# Side-chain swaps in a nanobody against a Wolbachia RelE/ParE family toxin

The starting design was a 121-residue nanobody (VHH), modelled with its three CDR loops against a type II toxin-antitoxin system RelE/ParE family toxin from Wolbachia. Nothing was measured experimentally: all structures and binding effects were computational predictions.

Target sequence, possibly one domain of the toxin: MKKSGEKSYLVRCDRRVLKKHIPALPARIRPIIVDFIDNDLAIDPLSAGKKLHGEFEGYRRAGINTYRIIYSVDTAERTVDVVSAKHRQGVYKQSLKKTKKR

Starting nanobody: QVQLQESGGGLVQPGGSLRLSCAASGRIFSNDLMSWFRQAPGKEREFVATAYGSGSRTFYADSVQGRFTVSRDNAKNTVYLQMNSLKPEDTAVYYCAIEKAISDYGAVTYWGQGTQVTVSS

Folding the sequences together gives this model.
Amino acid sequence: MKKSGEKSYLVRCDRRVLKKHIPALPARIRPIIVDFIDNDLAIDPLSAGKKLHGEFEGYRRAGINTYRIIYSVDTAERTVDVVSAKHRQGVYKQSLKKTKKR
Amino acid sequence: QVQLQESGGGLVQPGGSLRLSCAASGRIFSNDLMSWFRQAPGKEREFVATAYGSGSRTFYADSVQGRFTVSRDNAKNTVYLQMNSLKPEDTAVYYCAIEKAISDYGAVTYWGQGTQVTVSS
Repeated sequence: MKKSGEKSYLVRCDRRVLKKHIPALPARIRPIIVDFIDNDLAIDPLSAGKKLHGEFEGYRRAGINTYRIIYSVDTAERTVDVVSAKHRQGVYKQSLKKTKKR
Repeated sequence: QVQLQESGGGLVQPGGSLRLSCAASGRIFSNDLMSWFRQAPGKEREFVATAYGSGSRTFYADSVQGRFTVSRDNAKNTVYLQMNSLKPEDTAVYYCAIEKAISDYGAVTYWGQGTQVTVSS
């Protein structure tokens, strides 16, 4: 029986997410996005967002308001890597340069 | 697709309390934000509070922190705003909003019609 809750994934954020994307979020939205990353993604990252396909194969995305969180999940290692957290219009520009199939 | 009905507004003296309710019809998911906004005459609409997720995660504007409490009852698809220690500057039309992310590229906010709160001696 788990006593401290249901977090079973270690969530990690890309340096640019921590230093650039999150600080650029509007003040109302930032704490909501941070809470989602720290809790929802740690508890059940497979349900928190949908698989992406094509150029973004191997990633998932979740949406809150007009913002999107792009992340990958390693179910064997129980890790989540967050690679983007920004407005929906800009979130896919970065991924086009670095897409990897897995 | 989502329809919202607010209730509970009215006239109250400074220091008084009111409880607003907003019932939503339609499908509300855990990543949808159930929020309150307000608009005073001649001012822009401003954020008041948000209830997020099923676990009572809540977020407030600085101006209402400690005085207002937002909560949601997921079984009833209803969000509440308990407003205590009301001040004249809280006078506004209060709007319920459901902020949904739809599809990979879309978002939509559904708004209620608003309910008037007047704080006056």

With each chain numbered sequentially, binder Leu33 (CDR1) and Thr50, Tyr52 and Phe59 (CDR2) gathered around Ile32 on a target helix. Binder Arg57 formed salt bridges with target Asp35 and Asp40, and framework Phe47 lay against target Arg28. CDR3 ran along a basic surface, pairing Glu99 with target Arg28 and Asp104 with target Lys50 and Arg61.

Each candidate was built from, and compared with, the best design so far, termed the reference. Swaps refer to binder positions.

## 1. Arg57 to Lys

The verdict predicted for Arg57 to Lys was destabilizing for binding. In the reference, this CDR2 arginine lay against target Asp35 and formed salt bridges with it and Asp40. The lysine candidate could not be placed reliably. Since lysine kept the positive charge, arginine's reach and broad guanidinium group probably mattered too.

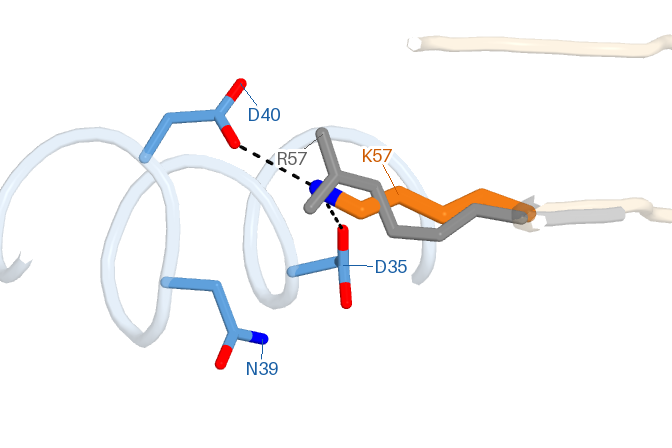
Arg57 to Lys near target Asp35, Asn39 and Asp40, with the old side chain gray, the new one orange and target residues blue. Only one of the repeated predictions is pictured each time, with dashes for its possible hydrogen bonds; the description keeps to bonds found in a majority of the models.

## 2. Arg57 to Met, Lys100 to Arg and Tyr105 to Asn

In predicted binding, the candidate combining Arg57 to Met, Lys100 to Arg and Tyr105 to Asn was impaired. Methionine removed the charge facing target Asp35 and Asp40. In CDR3, asparagine replaced a ring that had rested on target Tyr92, while Lys100 had held no lasting contact. The binding geometry was uncertain, and no single swap could be blamed.

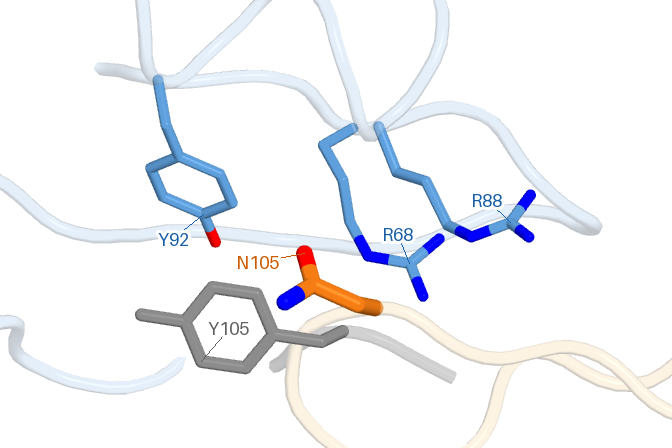
Tyr105 to Asn, shown with target Arg68, Arg88 and Tyr92.

## 3. Gly106 to Glu

Following Gly106 to Glu, the complex was predicted to be much less stable. The backbone of this CDR3 glycine had hydrogen-bonded to target Arg68, but the candidate had no dependable pose. Although an acid might seem suited to that basic neighbour, the long side chain may have been hard to accommodate in the loop.

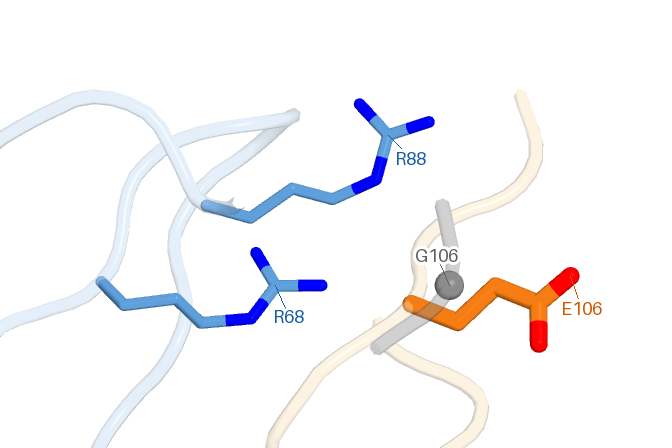
Gly106 to Glu, laid onto the earlier design's pose, with target Arg68 and Arg88.

## 4. Phe59 to Ile

Set against the reference, the Phe59 to Ile candidate was about equal in predicted binding. The CDR2 ring had covered target Pro31, Ile32 and Asp35, whereas the smaller isoleucine no longer reached Asp35. Binder Thr50 gained a hydrogen bond to target Arg28, and binder Ser103 lost its backbone bond to target Arg61. These changes may have balanced out, and the swap was not retained.

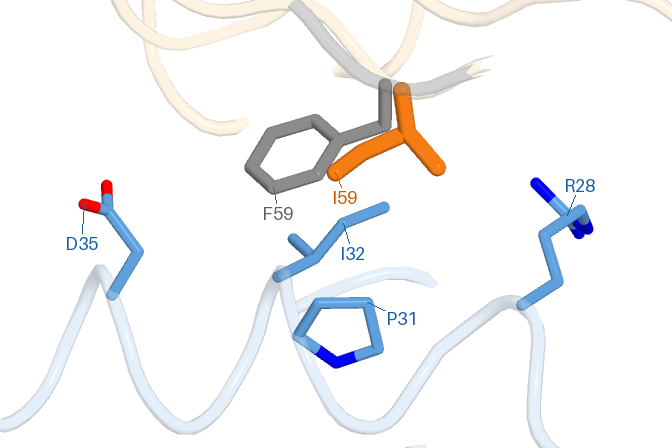
Phe59 to Ile beside target Arg28, Pro31, Ile32 and Asp35.

## 5. Leu33 to Phe, Ile102 to Leu and Ser103 to Tyr

Together, Leu33 to Phe, Ile102 to Leu and Ser103 to Tyr were predicted to be strongly destabilizing for binding. Binder Leu33 had nestled against target Ile32 and Ile64. In CDR3, Ile102 had grazed target Arg68, and the Ser103 backbone had bonded to target Arg61. The new rings may have crowded the interface, but the pose was unresolved and the effects could not be separated.

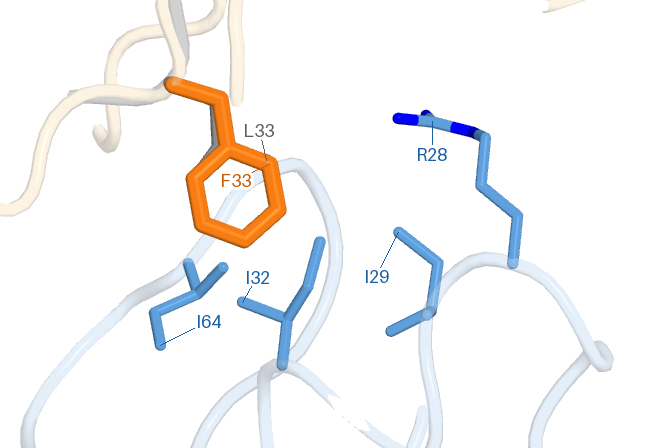
Leu33 to Phe, overlaid on the earlier pose, with target Arg28, Ile29, Ile32 and Ile64.

## 6. Arg57 to Tyr

Predicted binding was impaired in the Arg57 to Tyr candidate, and no trustworthy pose emerged. Tyrosine could donate a hydrogen bond, but it lacked the charge to reproduce the salt bridges with target Asp35 and Asp40. A large polar side chain was apparently not enough for this acidic patch.

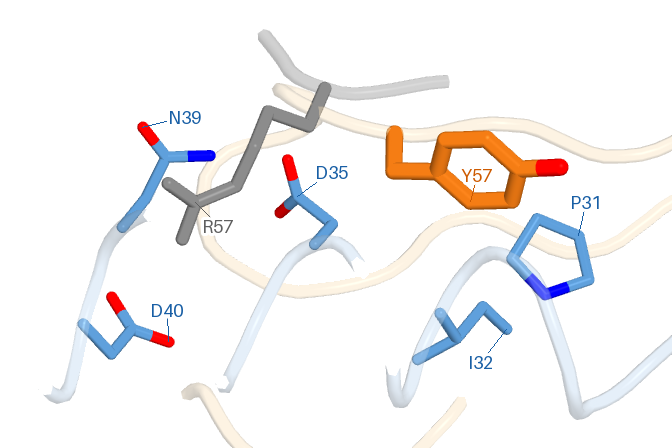
Arg57 to Tyr near target Pro31, Ile32, Asp35, Asn39 and Asp40.

## 7. Glu99 to Ser, Ser103 to Asp and Tyr105 to Trp

After the CDR3 swaps Glu99 to Ser, Ser103 to Asp and Tyr105 to Trp, the modelled complex was far less stable. Binder Glu99 had formed a salt bridge with target Arg28 and a hydrogen bond with target Asn65. Serine removed that charge, aspartate added one near target Arg61, and tryptophan enlarged the ring beside target Tyr92. The candidate could not be positioned with confidence, and the cause was not isolated.

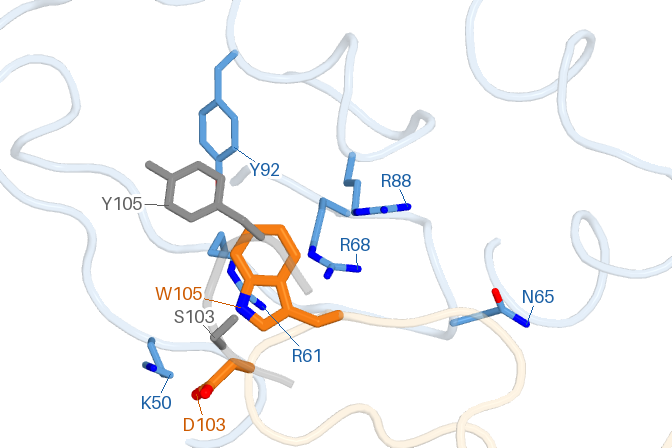
Tyr105 to Trp and Ser103 to Asp, placed on the earlier pose, with target Lys50, Arg61, Asn65, Arg68, Arg88 and Tyr92.

## 8. Glu99 to Asp, Ile102 to Pro and Gly106 to Val

Compared with the reference, the candidate carrying Glu99 to Asp, Ile102 to Pro and Gly106 to Val was far inferior in predicted binding. Aspartate shortened the acid that had reached target Arg28 and Asn65. Proline and valine restricted the CDR3 backbone at positions that had contacted target Arg68. Any of these could have contributed, and no reliable pose was available to distinguish them.

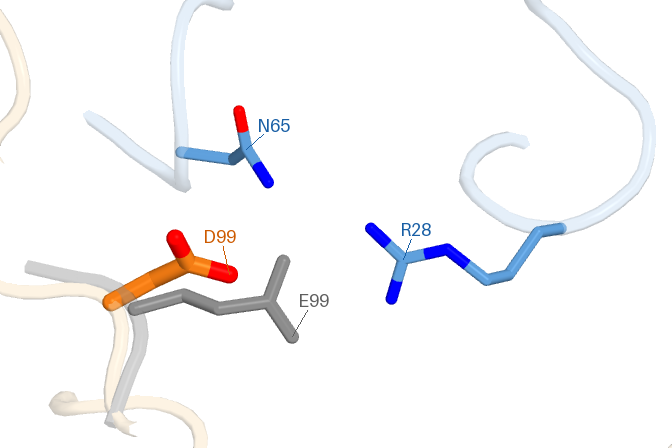
Glu99 to Asp, superimposed on the earlier pose, with target Arg28 and Asn65.

## 9. Lys100 to Arg

On its own, Lys100 to Arg was predicted to be stabilizing for binding. Neither residue at this CDR3 position touched the target consistently, and binder Ser103 lost its backbone hydrogen bond to target Arg61. The contacts therefore did not explain the gain. This candidate became the reference.

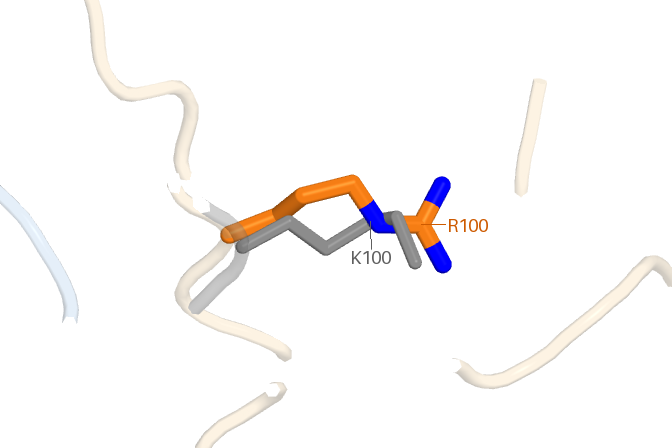
Lys100 to Arg, with no target residue close enough to be drawn.

## 10. Gly106 to Tyr

In computed binding, the Gly106 to Tyr candidate was severely impaired. The glycine's backbone bond to target Arg68 gave way to a glancing contact with target Thr66, and the nanobody shifted. Binder Leu33 left target Ile32 and Ile64 for Ile29, while binder Asn31 exchanged its hydrogen bond to target Gly63 for bonds to Asn65. As with glutamate, a large side chain seemed to fit poorly here.

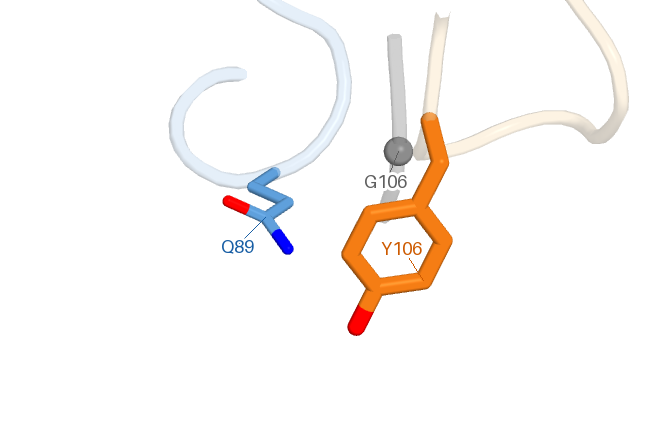
Gly106 to Tyr, with the old binder laid onto the new pose and target Gln89 drawn.

## 11. Ala107 to Pro

Following Ala107 to Pro, the complex was computed to be less stable. In the current reference, this CDR3 alanine sat against target Asn65 and Thr66. Proline kept no regular contact, and neighbouring Gly106 lost its backbone bond to target Arg68. The rigid proline ring may have bent this stretch away from the target.

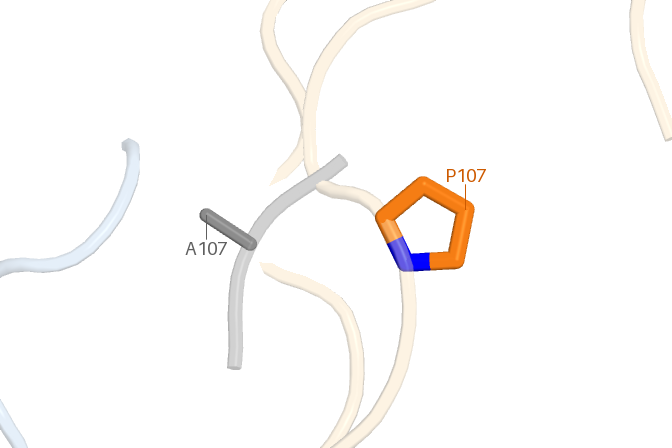
Ala107 to Pro, with the old binder laid onto the new pose and no target residue near enough to show.

## 12. Thr50 to Val

Against the reference, the Thr50 to Val candidate proved far inferior in predicted binding. The CDR2 threonine now only brushed target Ile32, whereas valine packed against it. That added hydrophobic contact did not account for the result. Valine is nearly the same shape as threonine, so the hydroxyl may have served a role that the contacts did not reveal.

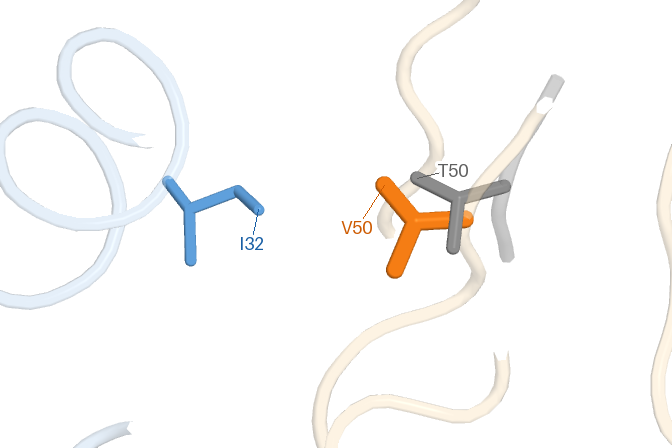
Thr50 to Val next to target Ile32.

## 13. Tyr52 to Arg

For Tyr52 to Arg, the computed verdict was stabilizing for binding. In the current reference, this CDR2 tyrosine hydrogen-bonded to target Asp40 and touched target Ile64. Arginine lay along target Ile32 and Phe36 and formed salt bridges with Asp35 and Asp40, while binder Asn31 picked up contact with Ile64. The acidic patch apparently suited another positive charge beside binder Arg57. The candidate became the reference, carrying Arg52 and Arg100.

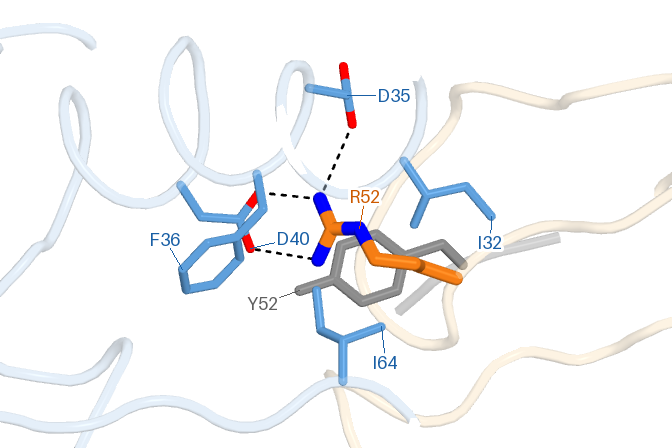
Tyr52 to Arg among target Ile32, Asp35, Phe36, Asp40 and Ile64.

## 14. Asn31 to His

Modelled binding was impaired in the Asn31 to His candidate. The CDR1 asparagine had hydrogen-bonded to the backbone of target Gly63 and rested against target Ile64. Histidine instead contacted target Phe36 and bonded to the backbone of target Ala48. These contacts, made by a bulkier side chain, apparently did not compensate for those lost.

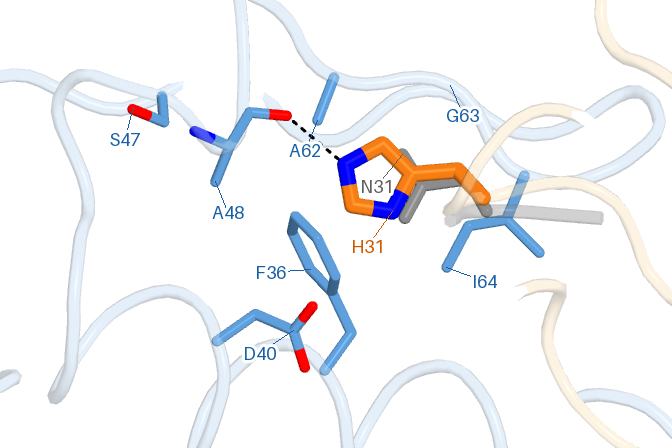
Asn31 to His, with surrounding target residues including Phe36, Ala48, Gly63 and Ile64.

## 15. Phe29 to Ser, Ile102 to Gly and Gly106 to Thr

With Phe29 to Ser, Ile102 to Gly and Gly106 to Thr, the complex was predicted to be more stable, and the candidate became the reference. Position 29 in CDR1 had no persistent target contact before or after. Where Ile102 had skimmed target Arg68, Gly102 formed a backbone-to-backbone hydrogen bond with target Gly63. Thr106 lost the glycine's bond to Arg68 and gained no lasting replacement.

The pose also shifted. Binder Arg100 paired its backbone with that of target Asn65, Ser103 met target Gly49, and framework Phe37 reached target Arg28. Binder Asn31 lost target Gly63 and Ile64, and binder Ala101 lost Gly63. Closer backbone pairing by CDR3 may have explained the gain, although no swap could be credited individually. Glycine at position 106 was evidently dispensable in this combination.

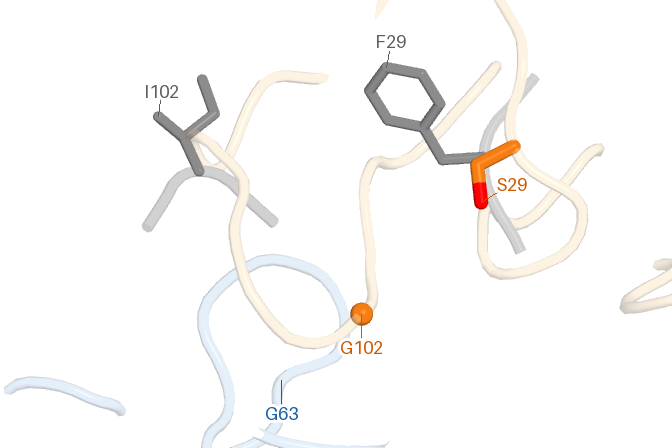
Ile102 to Gly and Phe29 to Ser, with the old binder laid onto the new pose and target Gly63 drawn.

## 16. Glu99 to Leu

Set beside the reference, the Glu99 to Leu candidate was far inferior in expected binding, and its placement was uncertain. Leucine could supply neither the salt bridge to target Arg28 nor the hydrogen bond to target Asn65. This single swap suggested that the site needed an acid, consistent with the earlier serine combination. The aspartate combination left open whether length also mattered.

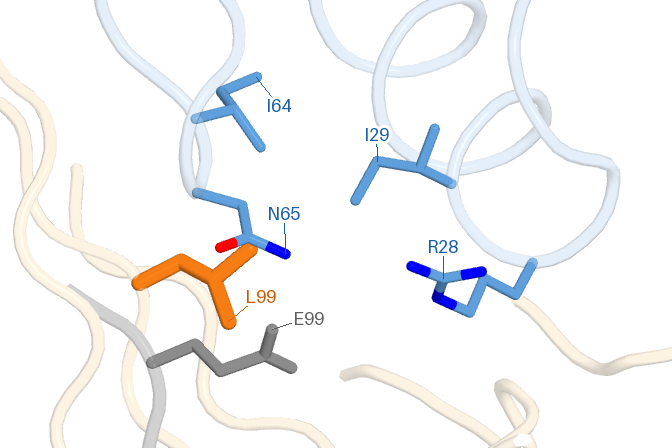
Glu99 to Leu near target Arg28, Ile29, Ile64 and Asn65.

## 17. Phe59 to Ile

On the current reference, Phe59 to Ile was predicted to be strongly destabilizing for binding. Phenylalanine had spanned target Pro31, Ile32 and Asp35, but isoleucine retained only Pro31, and binder Phe37 lost target Arg28. In candidate 4, the same swap had kept Ile32 and was roughly neutral. The shifted pose seemed to depend more on the ring's reach.

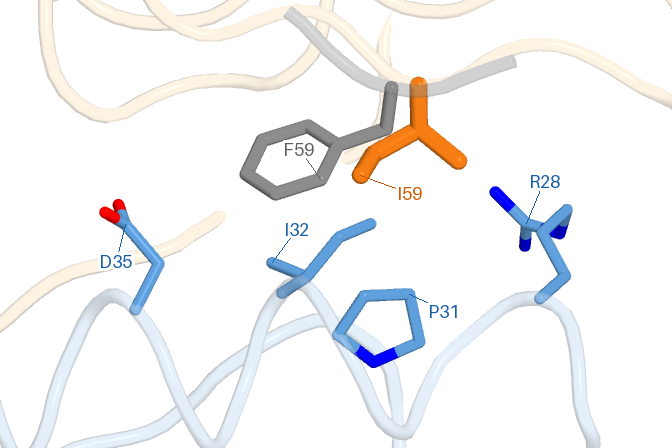
Phe59 to Ile, shown with target Arg28, Pro31, Ile32 and Asp35.

## 18. Arg57 to His

Predicted binding was heavily impaired in the Arg57 to His candidate, which had no well-defined pose. Histidine, shorter and mostly uncharged at neutral pH, was unlikely to maintain the salt bridges with target Asp35 and Asp40. Together with the lysine and tyrosine results, this pointed to a need for both charge and reach.

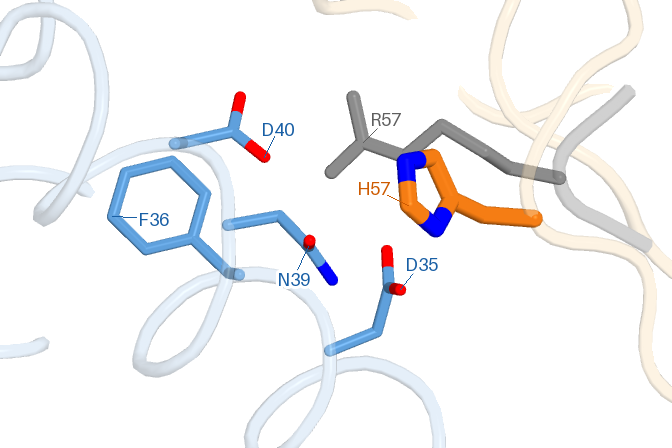
Arg57 to His, laid onto the earlier pose, with target Asp35, Phe36, Asn39 and Asp40.

## 19. Arg52 to Phe

Following Arg52 to Phe, the modelled complex was much less stable, and its geometry could not be established. In the current reference, Arg52 formed a salt bridge with target Asp40. Phenylalanine offered neither that charge nor the hydroxyl of the original tyrosine, suggesting that a polar partner for Asp40 mattered more than an aromatic ring.

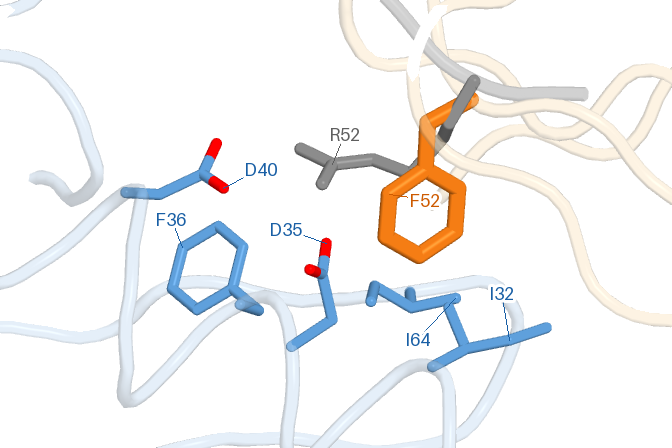
Arg52 to Phe, overlaid on the earlier pose, with target Ile32, Asp35, Phe36, Asp40 and Ile64.

## The final design and the target's preferences

Candidate 15 was the best design overall, carrying Phe29 to Ser, Tyr52 to Arg, Lys100 to Arg, Ile102 to Gly and Gly106 to Thr. Its predicted binding was far better than that of the starting design, and its interface was modelled with confidence.

Final nanobody: QVQLQESGGGLVQPGGSLRLSCAASGRISSNDLMSWFRQAPGKEREFVATARGSGSRTFYADSVQGRFTVSRDNAKNTVYLQMNSLKPEDTAVYYCAIERAGSDYTAVTYWGQGTQVTVSS

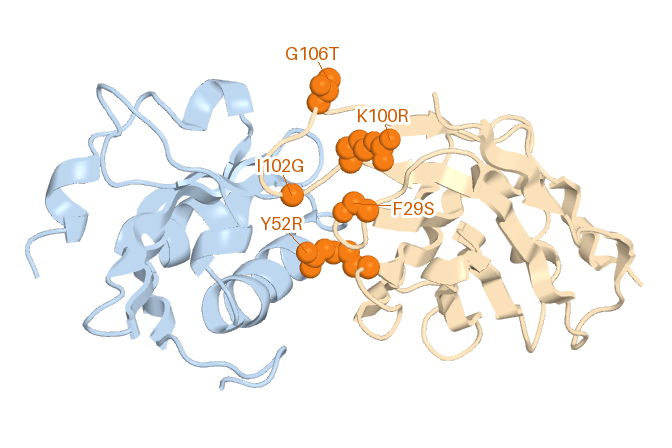
The whole final complex, with the target pale blue, the binder pale orange and side chains that differ from the start as orange spheres.

The predictions favored complementary charges, with binder Arg52 and Arg57 facing the target's Asp35 and Asp40 patch and binder Glu99 facing target Arg28. Binder Asp104 paired with target Lys50, although it was never varied. They also favored the ring of binder Phe59 across target Pro31, Ile32 and Asp35 in the final pose. This hydrophobic contact was accompanied by binder Leu33 against target Ile32 and Ile64, and by framework Phe37 and Phe47 against target Arg28.

Along target Gly63 to Thr66, the favored CDR3 lay close, with backbone hydrogen bonds from Arg100 and Gly102 and small alanines at positions 101 and 107. Binder Tyr105 rested on target Gly63 and Asn65 and hydrogen-bonded to target Arg68 and the backbone of Ile64 and Asn65. Gly102 and Thr106 were supported only in combination with Ser29.

The predictions disfavored every tested replacement of binder Arg57, even lysine, and nonpolar residues in place of Thr50, Arg52 or Glu99. In the designs where they were tried, they also argued against histidine at position 31, proline at 107 and large side chains at 106.